The target was a DUF6591 domain-containing protein from Paratractidigestivibacter sp., possibly a single domain of it.

Target sequence: MWESDSLFKVSIESPRELTELTWPTVGPASVVPAPESTMGKTDVNTSDRYCVWIGNTPIKSYSAYVDKLMSAGFNVDYSRSEKWFKAKNAEGYDILAEYLGYDTMYIWVDVPEE

Starting antibody Fv, with heavy (HC) and light (LC) chains each numbered sequentially: VH: EVKLLESGGGLVQPGGSLKLSCAASGFDFSNDWMNWVRQAPGKGLEWIGEIYPFIGFKNYTPSLKDKFIISRDNAKNTLYLQMIKVRSEDTALYYCVRVNRLKSSFESWGQGTLVTVSA VL: QAVVTQESALTTSPGETVTLTCRSSTGADPSLERANWVQEKPDHLFTGLIGGTSNRVPGVPARFSGSLIGDKAALTITGAQTEDEAIYFCALDYDFVWVFGGGTKLTVL

Structure prediction before any mutation:
């Protein structure tokens, strides 16, 4: 059982708990540019939703990844701050990208609502 | 219909412990963030913390992190709050809340369970 | 220790427009795009109204709207109704930690 006293990056998101991750080529993640880092841990992986922690991602790399998401069409109804980003693409996919600290980001992708 | 039902509140002596439960239905519990919020008598709301879906990573208000343990059982659709070495200031209604992370909204609230800390 | 400040009480009348505000009172900078508004009615009945600063929770009447006014989050009730008499809490996000304001008691007379 993995626990953190609000410093989740110490217990769960430590480098030893992230492993090599191949970005999915099917499902919700297939419409999202792969992040540069290949170190991650999948949280949710269903036909409707993909959620993942990606390590080795300093705040500047997180910001660059958000730029990449926007260039890939995730620029509809968007909201962006230094550590948080949400948007839709033209097909209605929802994305959330959060910088959690300690060189770790969290990516959430939902398929369009019906 | 989303439903959240807290239970396990009651009278507890200072220094004691108590584990609250929140039974969830009407949504895919295992795929959602769950939260605890409390309201002391005559006071405002205080966010206690959240727990992530599958791995169950927890994030707390920093001043409360040594007082509470949030946990979940996805097979039972149940959220838990373990209270540790309670004090009189922990007397409150404790609410289970589903927060929609994409929309950043405190969408669904339980009715609360009352914890009274009294000597 | 982040502190979120709201008006303690406001009075309005049916049909009038009223705006409640919510701001950070400390040096920490909240993520203002994630502001929340929650309504409390008797007996401790809590209903989410607004999330993401301006997104109405499904089922919330259209008279409720959320916005930013400078460095403040704002809840506007356009055409207040007597059933809107309640306590309204805002929450601001500080690096993924939510902090609620003290609540605004809205009286509709």
């Amino acid at each position: 059982m993995w626990e953190s006293d609000s410093l989740f990056k110490v217990s769960i998101e430590s480098p030893r708990e992230l492993t090599e991750l191949t970005w999915p080529t099917v499902g919700p993640a297939s419409v999202v540019p792969a992040p540069e880092s290949t170190m991650g841990k999948t949280d949710v992986n269903t036909s409707d939703r993909y959620c993942v922690w990606i390590g080795n991602t300093p705040i500047k790399s997180y910001s660059a990844y958000v730029d990449k998401l926007m260039s890939a069409g995730f620029n509809v109804d968007y909201s962006r701050s230094e550590k948080w980003f949400k948007a839709k693409n033209a097909e209605g996919y929802d994305i959330l990208a959060e910088y959690l600290g300690y060189d770790t980001m969290y990516i959430w992708v939902d398929v369009p609502e019906e | 219909e989303v439903k959240l039902l807290e239970s396990g509140g009651g009278l507890v002596q200072p220094g004691g412990s108590l584990k609250l439960s929140c039974a969830a239905s009407g949504f895919d519990f295992s795929n959602d963030w769950m939260n605890w919020v409390r309201q002391a008598p005559g006071k405002g709301l205080e966010w206690i913390g959240e727990i992530y879906p599958f791995i169950g990573f927890k994030n707390y208000t920093p001043s409360l992190k040594d007082k509470f343990i949030i946990s979940r059982d996805n097979a039972k659709n149940t959220l838990y709050l373990q209270m540790i070495k309670v004090r009189s200031e922990d007397t409150a209604l404790y609410y289970c809340v589903r927060v929609n992370r994409l929309k950043s909204s405190f969408e669904s609230w339980g009715q609360g369970t009352l914890v009274t800390v009294s000597a | 220790q982040a502190v979120v400040t709201q008006e303690s009480a406001l009075t309005t009348s049916p049909g009038e427009t009223v705006t409640l505000t919510c701001r950070s009172s400390t040096g920490a900078d909240p993520s203002l795009e994630r502001a929340n508004w929650v309504q409390e009615k008797p007996d401790h009945l809590f209903t989410g109204l607004i999330g993401g600063t301006s997104n109405r929770v499904p089922g919330v009447p259209a008279r409720f709207s959320g916005s930013l006014i400078g460095d403040k989050a704002a809840l506007t009730i356009t055409g207040a109704q007597t059933e809107d008499e309640a306590i309204y809490f805002c929450a601001l996000d500080y690096d993924f930690v939510w902090v609620f304001g003290g609540g605004t008691k809205l009286t509709v007379l």

All structures and binding outcomes here were computed predictions, and none was measured in an assay.

Design 1, HC G56A, seemed to hurt predicted binding. G56 in CDR-H2 had made no steady contact with the target, and with alanine there the complex could no longer be modelled with confidence. Glycine allows backbone angles that other residues resist, so the loop may have needed it to position its neighbours. The starting design remained the reference.

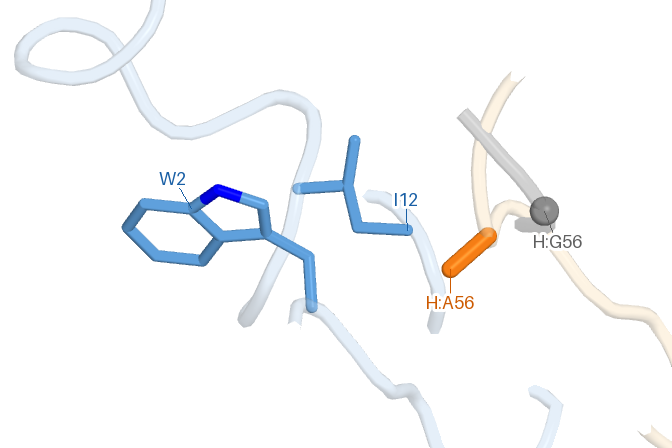
HC G56A laid onto the earlier design's pose near target W2 and I12, with the old side chain in gray, the new one in orange and target residues in blue. Here and below, any dashes link polar atoms that lie close in one sampled model; the text follows the consensus of the predictions, so the two can differ.

With design 2, HC N31K/LC S31F, predicted binding improved. HC N31 in CDR-H1 had formed a backbone hydrogen bond to target R49. Lysine kept it, lay against target T46 and added a salt bridge to D48 in a target loop. In CDR-L1, serine had only grazed target S81, and phenylalanine grazed S81 and K83. The new charge pair was the more visible change, but this design could not separate the two substitutions. Both were carried into the new reference.

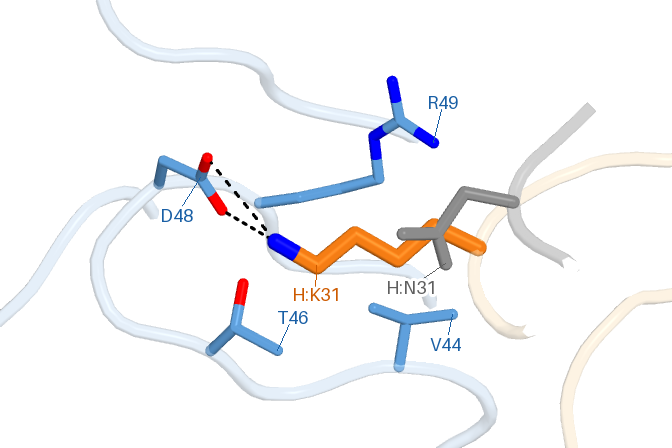
HC N31K with target V44, T46, D48 and R49.

Design 3, HC W33H/LC A28M, gave a gain in predicted affinity. The smaller histidine in CDR-H1 kept tryptophan's contacts with target Y106 and W108. LC A28 in CDR-L1 had made no steady contact, whereas the longer methionine reached target S4 and the helical F8. HC P53 also picked up target D43, and HC F57 picked up target E13 and P15. The added hydrophobic reach, a closer seating of CDR-H2, or both might have accounted for the gain. This design became the reference.

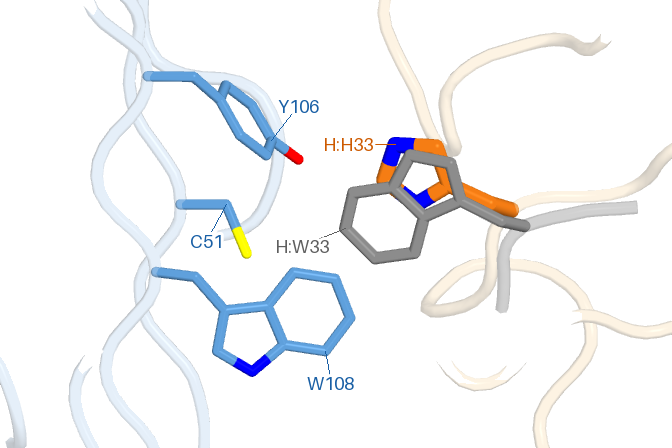
HC W33H with target C51, Y106 and W108.

Design 4, LC F31Y/D95Y, appeared to weaken modelled binding. In the reference, LC F31 rested against target K83, and LC D95 in CDR-L3 formed a salt bridge with the same lysine. Tyrosine at 31 only brushed target S81 and K83, while tyrosine at 95 gave up the bridge and met target V10. HC T61, HC P62 and LC V97 gained contact with target W2, but HC N59 lost target I12. Loosening the hold on K83 from both sides may have outweighed the new contacts, and the pair was dropped.

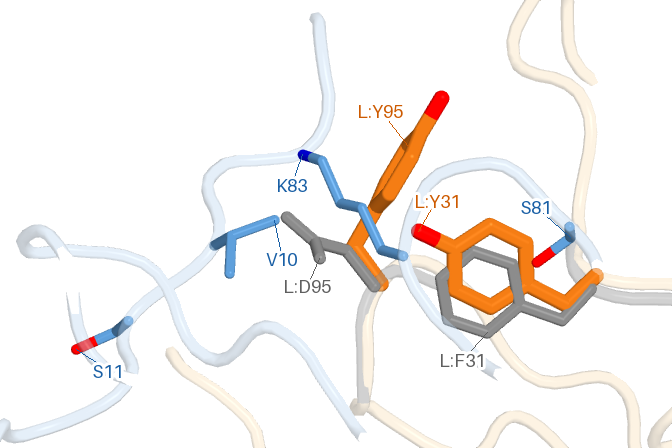
LC F31Y/D95Y with target V10, S11, S81 and K83.

For design 5, HC L102I/LC D95S, predicted binding was essentially unaffected. Isoleucine in CDR-H3 kept leucine's contacts with target D94 and W108 and added D110. Serine at LC 95 lost the salt bridge to target K83 and came only faintly against F8. Unless the isoleucine compensated, that bridge was worth little, which suggested that its loss alone did not explain design 4. The reference stayed as it was.

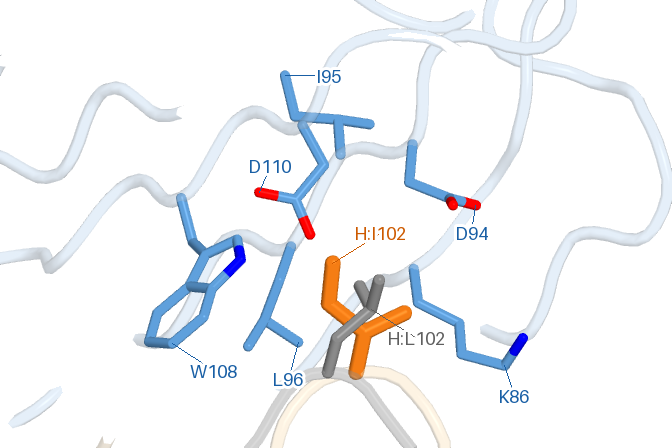
HC L102I with target K86, D94, L96, W108 and D110.

Design 6, LC E33P, showed a loss in computed affinity. The CDR-L1 glutamate had hydrogen-bonded to target S81 and lain against W84. Proline did neither and merely skimmed target S79. The binder shifted on the target, parting HC F57 from target E13 and LC F31 from target K83. Proline has no polar side chain and restricts the backbone, so both lost contacts and a reshaped loop were plausible causes. It was not kept.

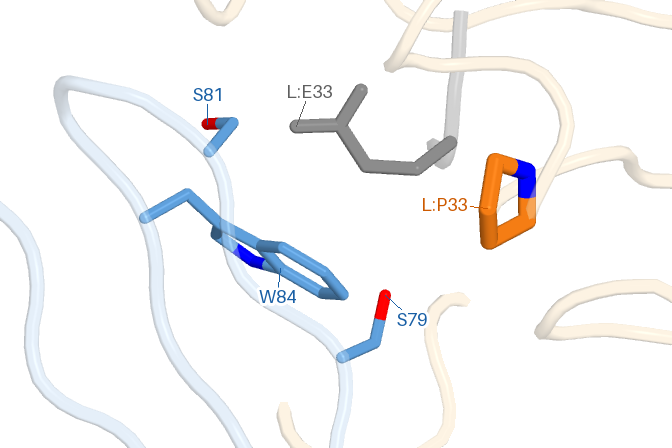
LC E33P with target S79, S81 and W84.

Design 7, HC F54M/R101I, seemed to do little to predicted binding. Methionine in CDR-H2 reproduced phenylalanine's backbone hydrogen bond to target D43 and its contacts with D43 and V44. Isoleucine in CDR-H3 still sat against target L96 and W108, but arginine's salt bridge to target E98 disappeared, as did one from LC R34 to E98. Nonpolar contact may therefore have mattered more than charge at HC 101, although the two substitutions could have offset each other. Neither was adopted.

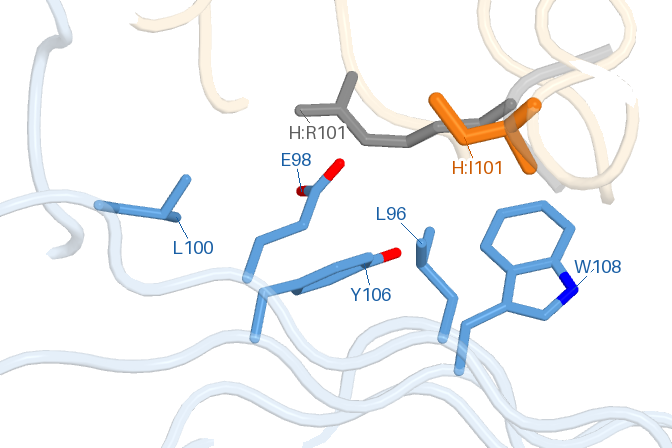
HC R101I with target L96, E98, L100, Y106 and W108.

With design 8, HC Y52W, predicted binding suffered. The CDR-H2 tyrosine had nestled against W53 and Y106 on the target's strands. Tryptophan kept both and also reached target L100, but its neighbours gave way: HC D32 lost its salt bridge to target R49, HC H33 lost target Y106, and HC P53 lost target D43. The larger ring probably disturbed the surrounding fit, and tyrosine was retained.

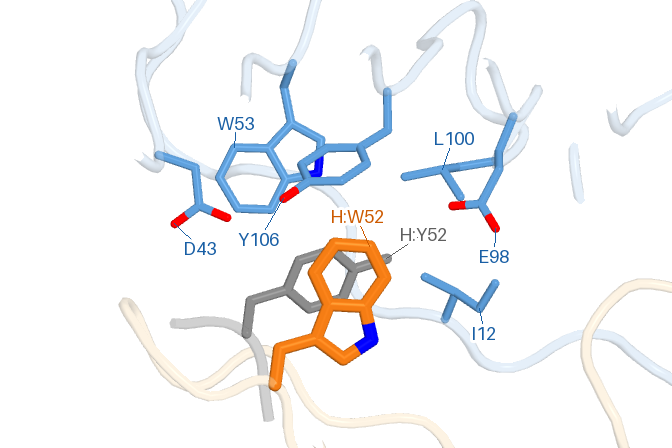
HC Y52W with target I12, D43, W53, E98, L100 and Y106.

Design 9, HC Y52L, brought a large loss in predicted affinity. Leucine still touched target W53 but no longer reached Y106. HC D32 and H33 lost the same contacts as in design 8, and HC P53 came away from target V44. Together the two designs suggested that this site wanted an aromatic ring of about tyrosine's size, with a smaller aliphatic group costing more than a larger ring. The reference was unchanged.

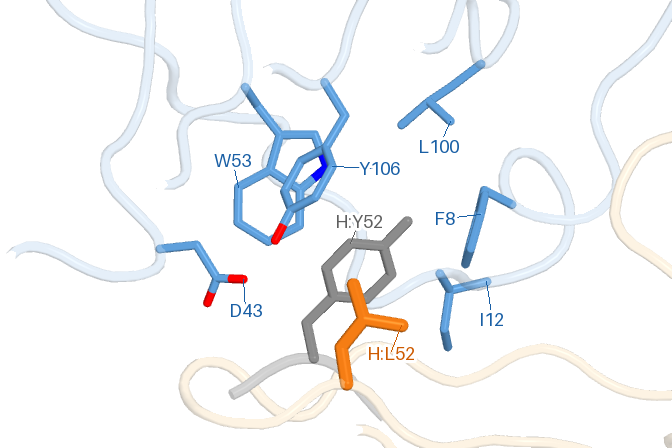
HC Y52L with target F8, I12, D43, W53, L100 and Y106.

Design 10, HC F54Q, appeared to help modelled binding greatly. Glutamine made the same backbone hydrogen bond to target D43 and the same contacts with D43 and V44 as phenylalanine. The only addition was between HC L102 and target K86, so the contacts did not explain the size of the gain. A polar amide may simply have suited the surroundings of an aspartate better than a hydrophobic ring did. This design became the reference.

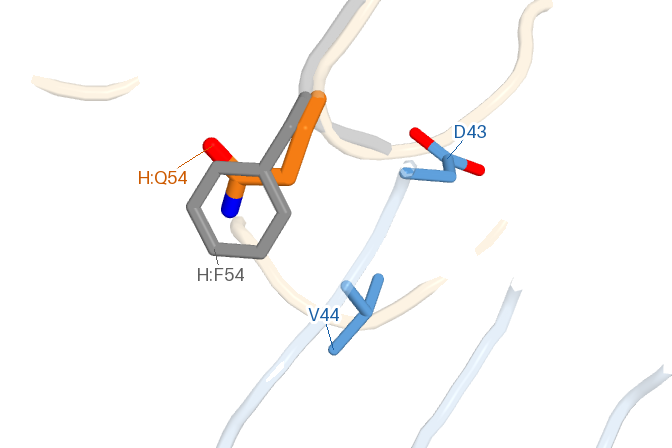
HC F54Q with target D43 and V44.

For design 11, HC D32Y/Q54L, predicted binding declined. Tyrosine in CDR-H1 reduced the salt bridge with target R49 to a glancing contact. Leucine kept the backbone bond and contact with target D43 but lost V44. HC I55 gained target D43 and LC F96 gained target K83, while HC K103 came near the like-charged target K88. The result fitted a preference for a polar residue at HC 54, but the lost bridge or the repulsion could also have contributed. Both substitutions were discarded.

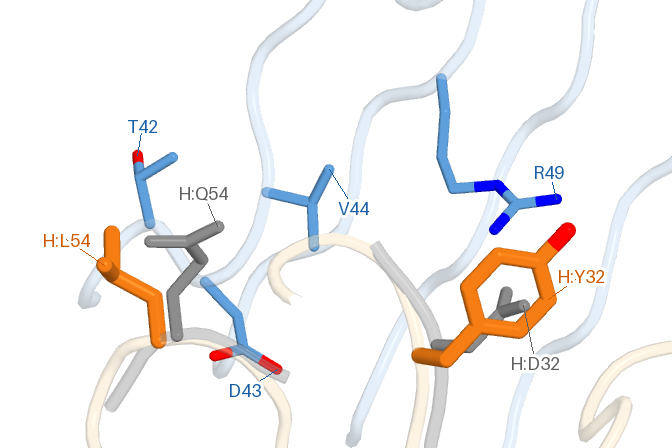
HC D32Y/Q54L with target T42, D43, V44 and R49.

Design 12, the reversion HC K31N, produced no clear change in computed affinity. Asparagine kept the backbone bond to target R49 and touched V44, giving up lysine's T46 contact and D48 salt bridge. HC D32 also lost its bridge to target R49, while HC I55 gained target D43. These bridges thus looked dispensable in this background, hinting that LC S31F may have contributed more to design 2 than its light contacts implied. Lysine stayed in the reference.

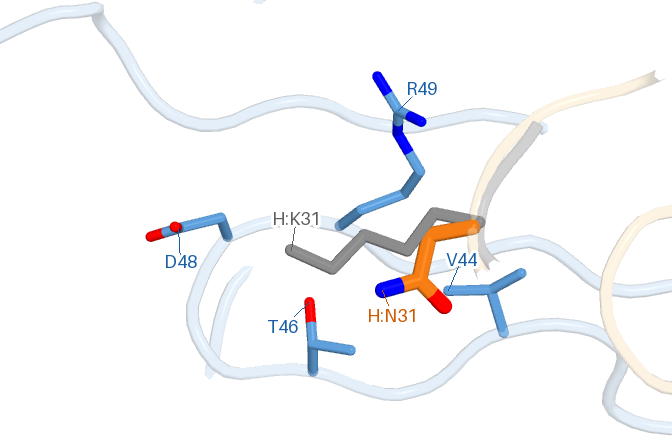
HC K31N with target V44, T46, D48 and R49.

Design 13, HC Y52G/S104Y, seemed to hurt predicted binding severely. Glycine lost tyrosine's contacts with target W53 and Y106. In CDR-H3, where serine had only skirted target W84, tyrosine settled against W84 and L96. HC F57 gained target Y106 and LC F31 gained target W84, but HC K31 lost target T46, and HC D32 and H33 again let go of target R49 and Y106. Given designs 8 and 9, removal of Y52 was the likelier cause, though S104Y was never tested alone. Neither was kept.

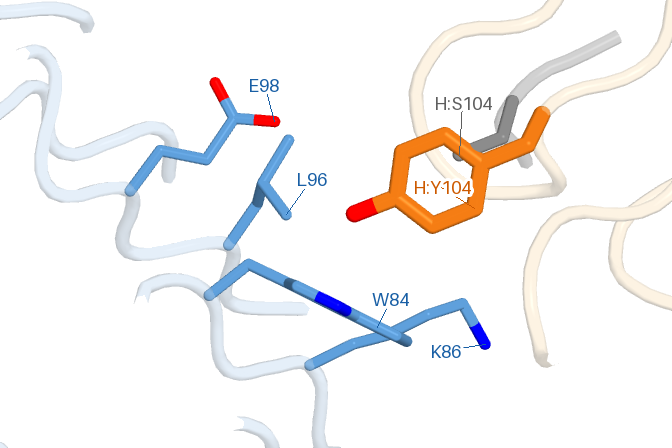
HC S104Y with target W84, K86, L96 and E98.

With design 14, HC S30T/S104G, predicted binding was about the same. The serines, in CDR-H1 and CDR-H3, had made only marginal contact with target V44 and W84, respectively. Neither replacement touched the target steadily, and LC F31 gained target W84. Both positions appeared peripheral enough to tolerate small side chains, and the reference stood.

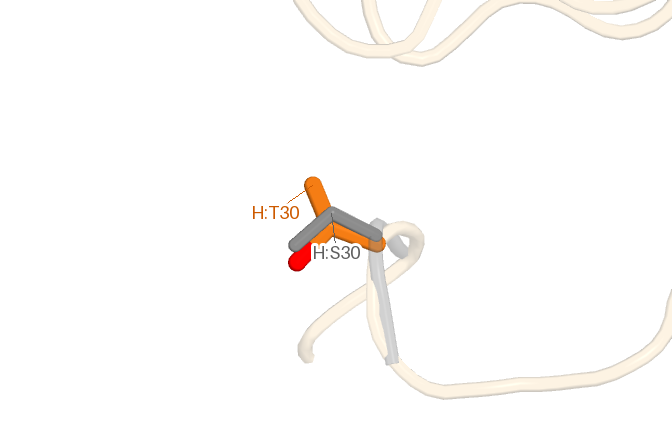
HC S30T, with no target residue close enough to be drawn.

The best overall was design 10, carrying HC N31K/W33H/F54Q and LC A28M/S31F. It had a confidently modelled interface and was predicted to bind far better than the start.

Final sequence: VH: EVKLLESGGGLVQPGGSLKLSCAASGFDFSKDHMNWVRQAPGKGLEWIGEIYPQIGFKNYTPSLKDKFIISRDNAKNTLYLQMIKVRSEDTALYYCVRVNRLKSSFESWGQGTLVTVSA VL: QAVVTQESALTTSPGETVTLTCRSSTGMDPFLERANWVQEKPDHLFTGLIGGTSNRVPGVPARFSGSLIGDKAALTITGAQTEDEAIYFCALDYDFVWVFGGGTKLTVL

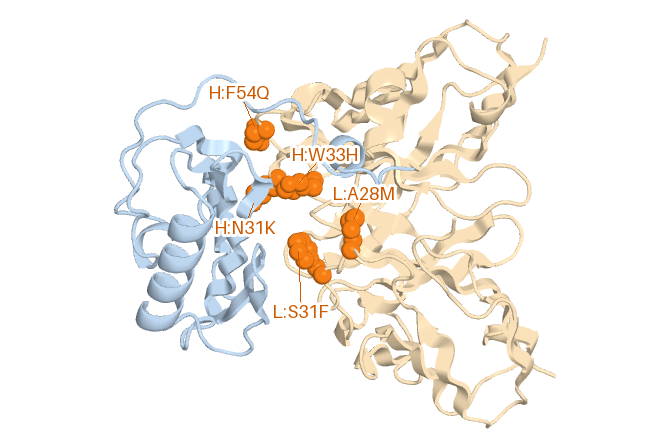
The final complex, with the target in pale blue, the binder in pale orange and side chains that differ from the start as orange spheres.

Overall, the predictions favored a binder that covered the aromatic and hydrophobic residues on the target's strands. Tyrosine at HC 52, against target W53 and Y106, was the clearest requirement. Beside it, histidine at HC 33 sufficed for target Y106 and W108, while HC 101 and 102 supplied nonpolar contact with target L96 and W108. CDR-H2 did best with a polar glutamine at 54 by target D43 and V44, and with glycine at 56. Its I55 and F57 also met target W53 but were never varied.

On the light chain, the predictions favored keeping E33 against target W84. Hydrophobic M28 and F31, near target F8 and K83, each arrived in an improving pair, and the untested F96 lay along target E98 to L100. Salt bridges to target D48, R49, K83 and E98 could each be lost in some design without a clear predicted cost. The changes to avoid were resizing HC Y52, adding a side chain at HC G56, placing proline at LC 33, and the pairs LC F31Y/D95Y and HC D32Y/Q54L.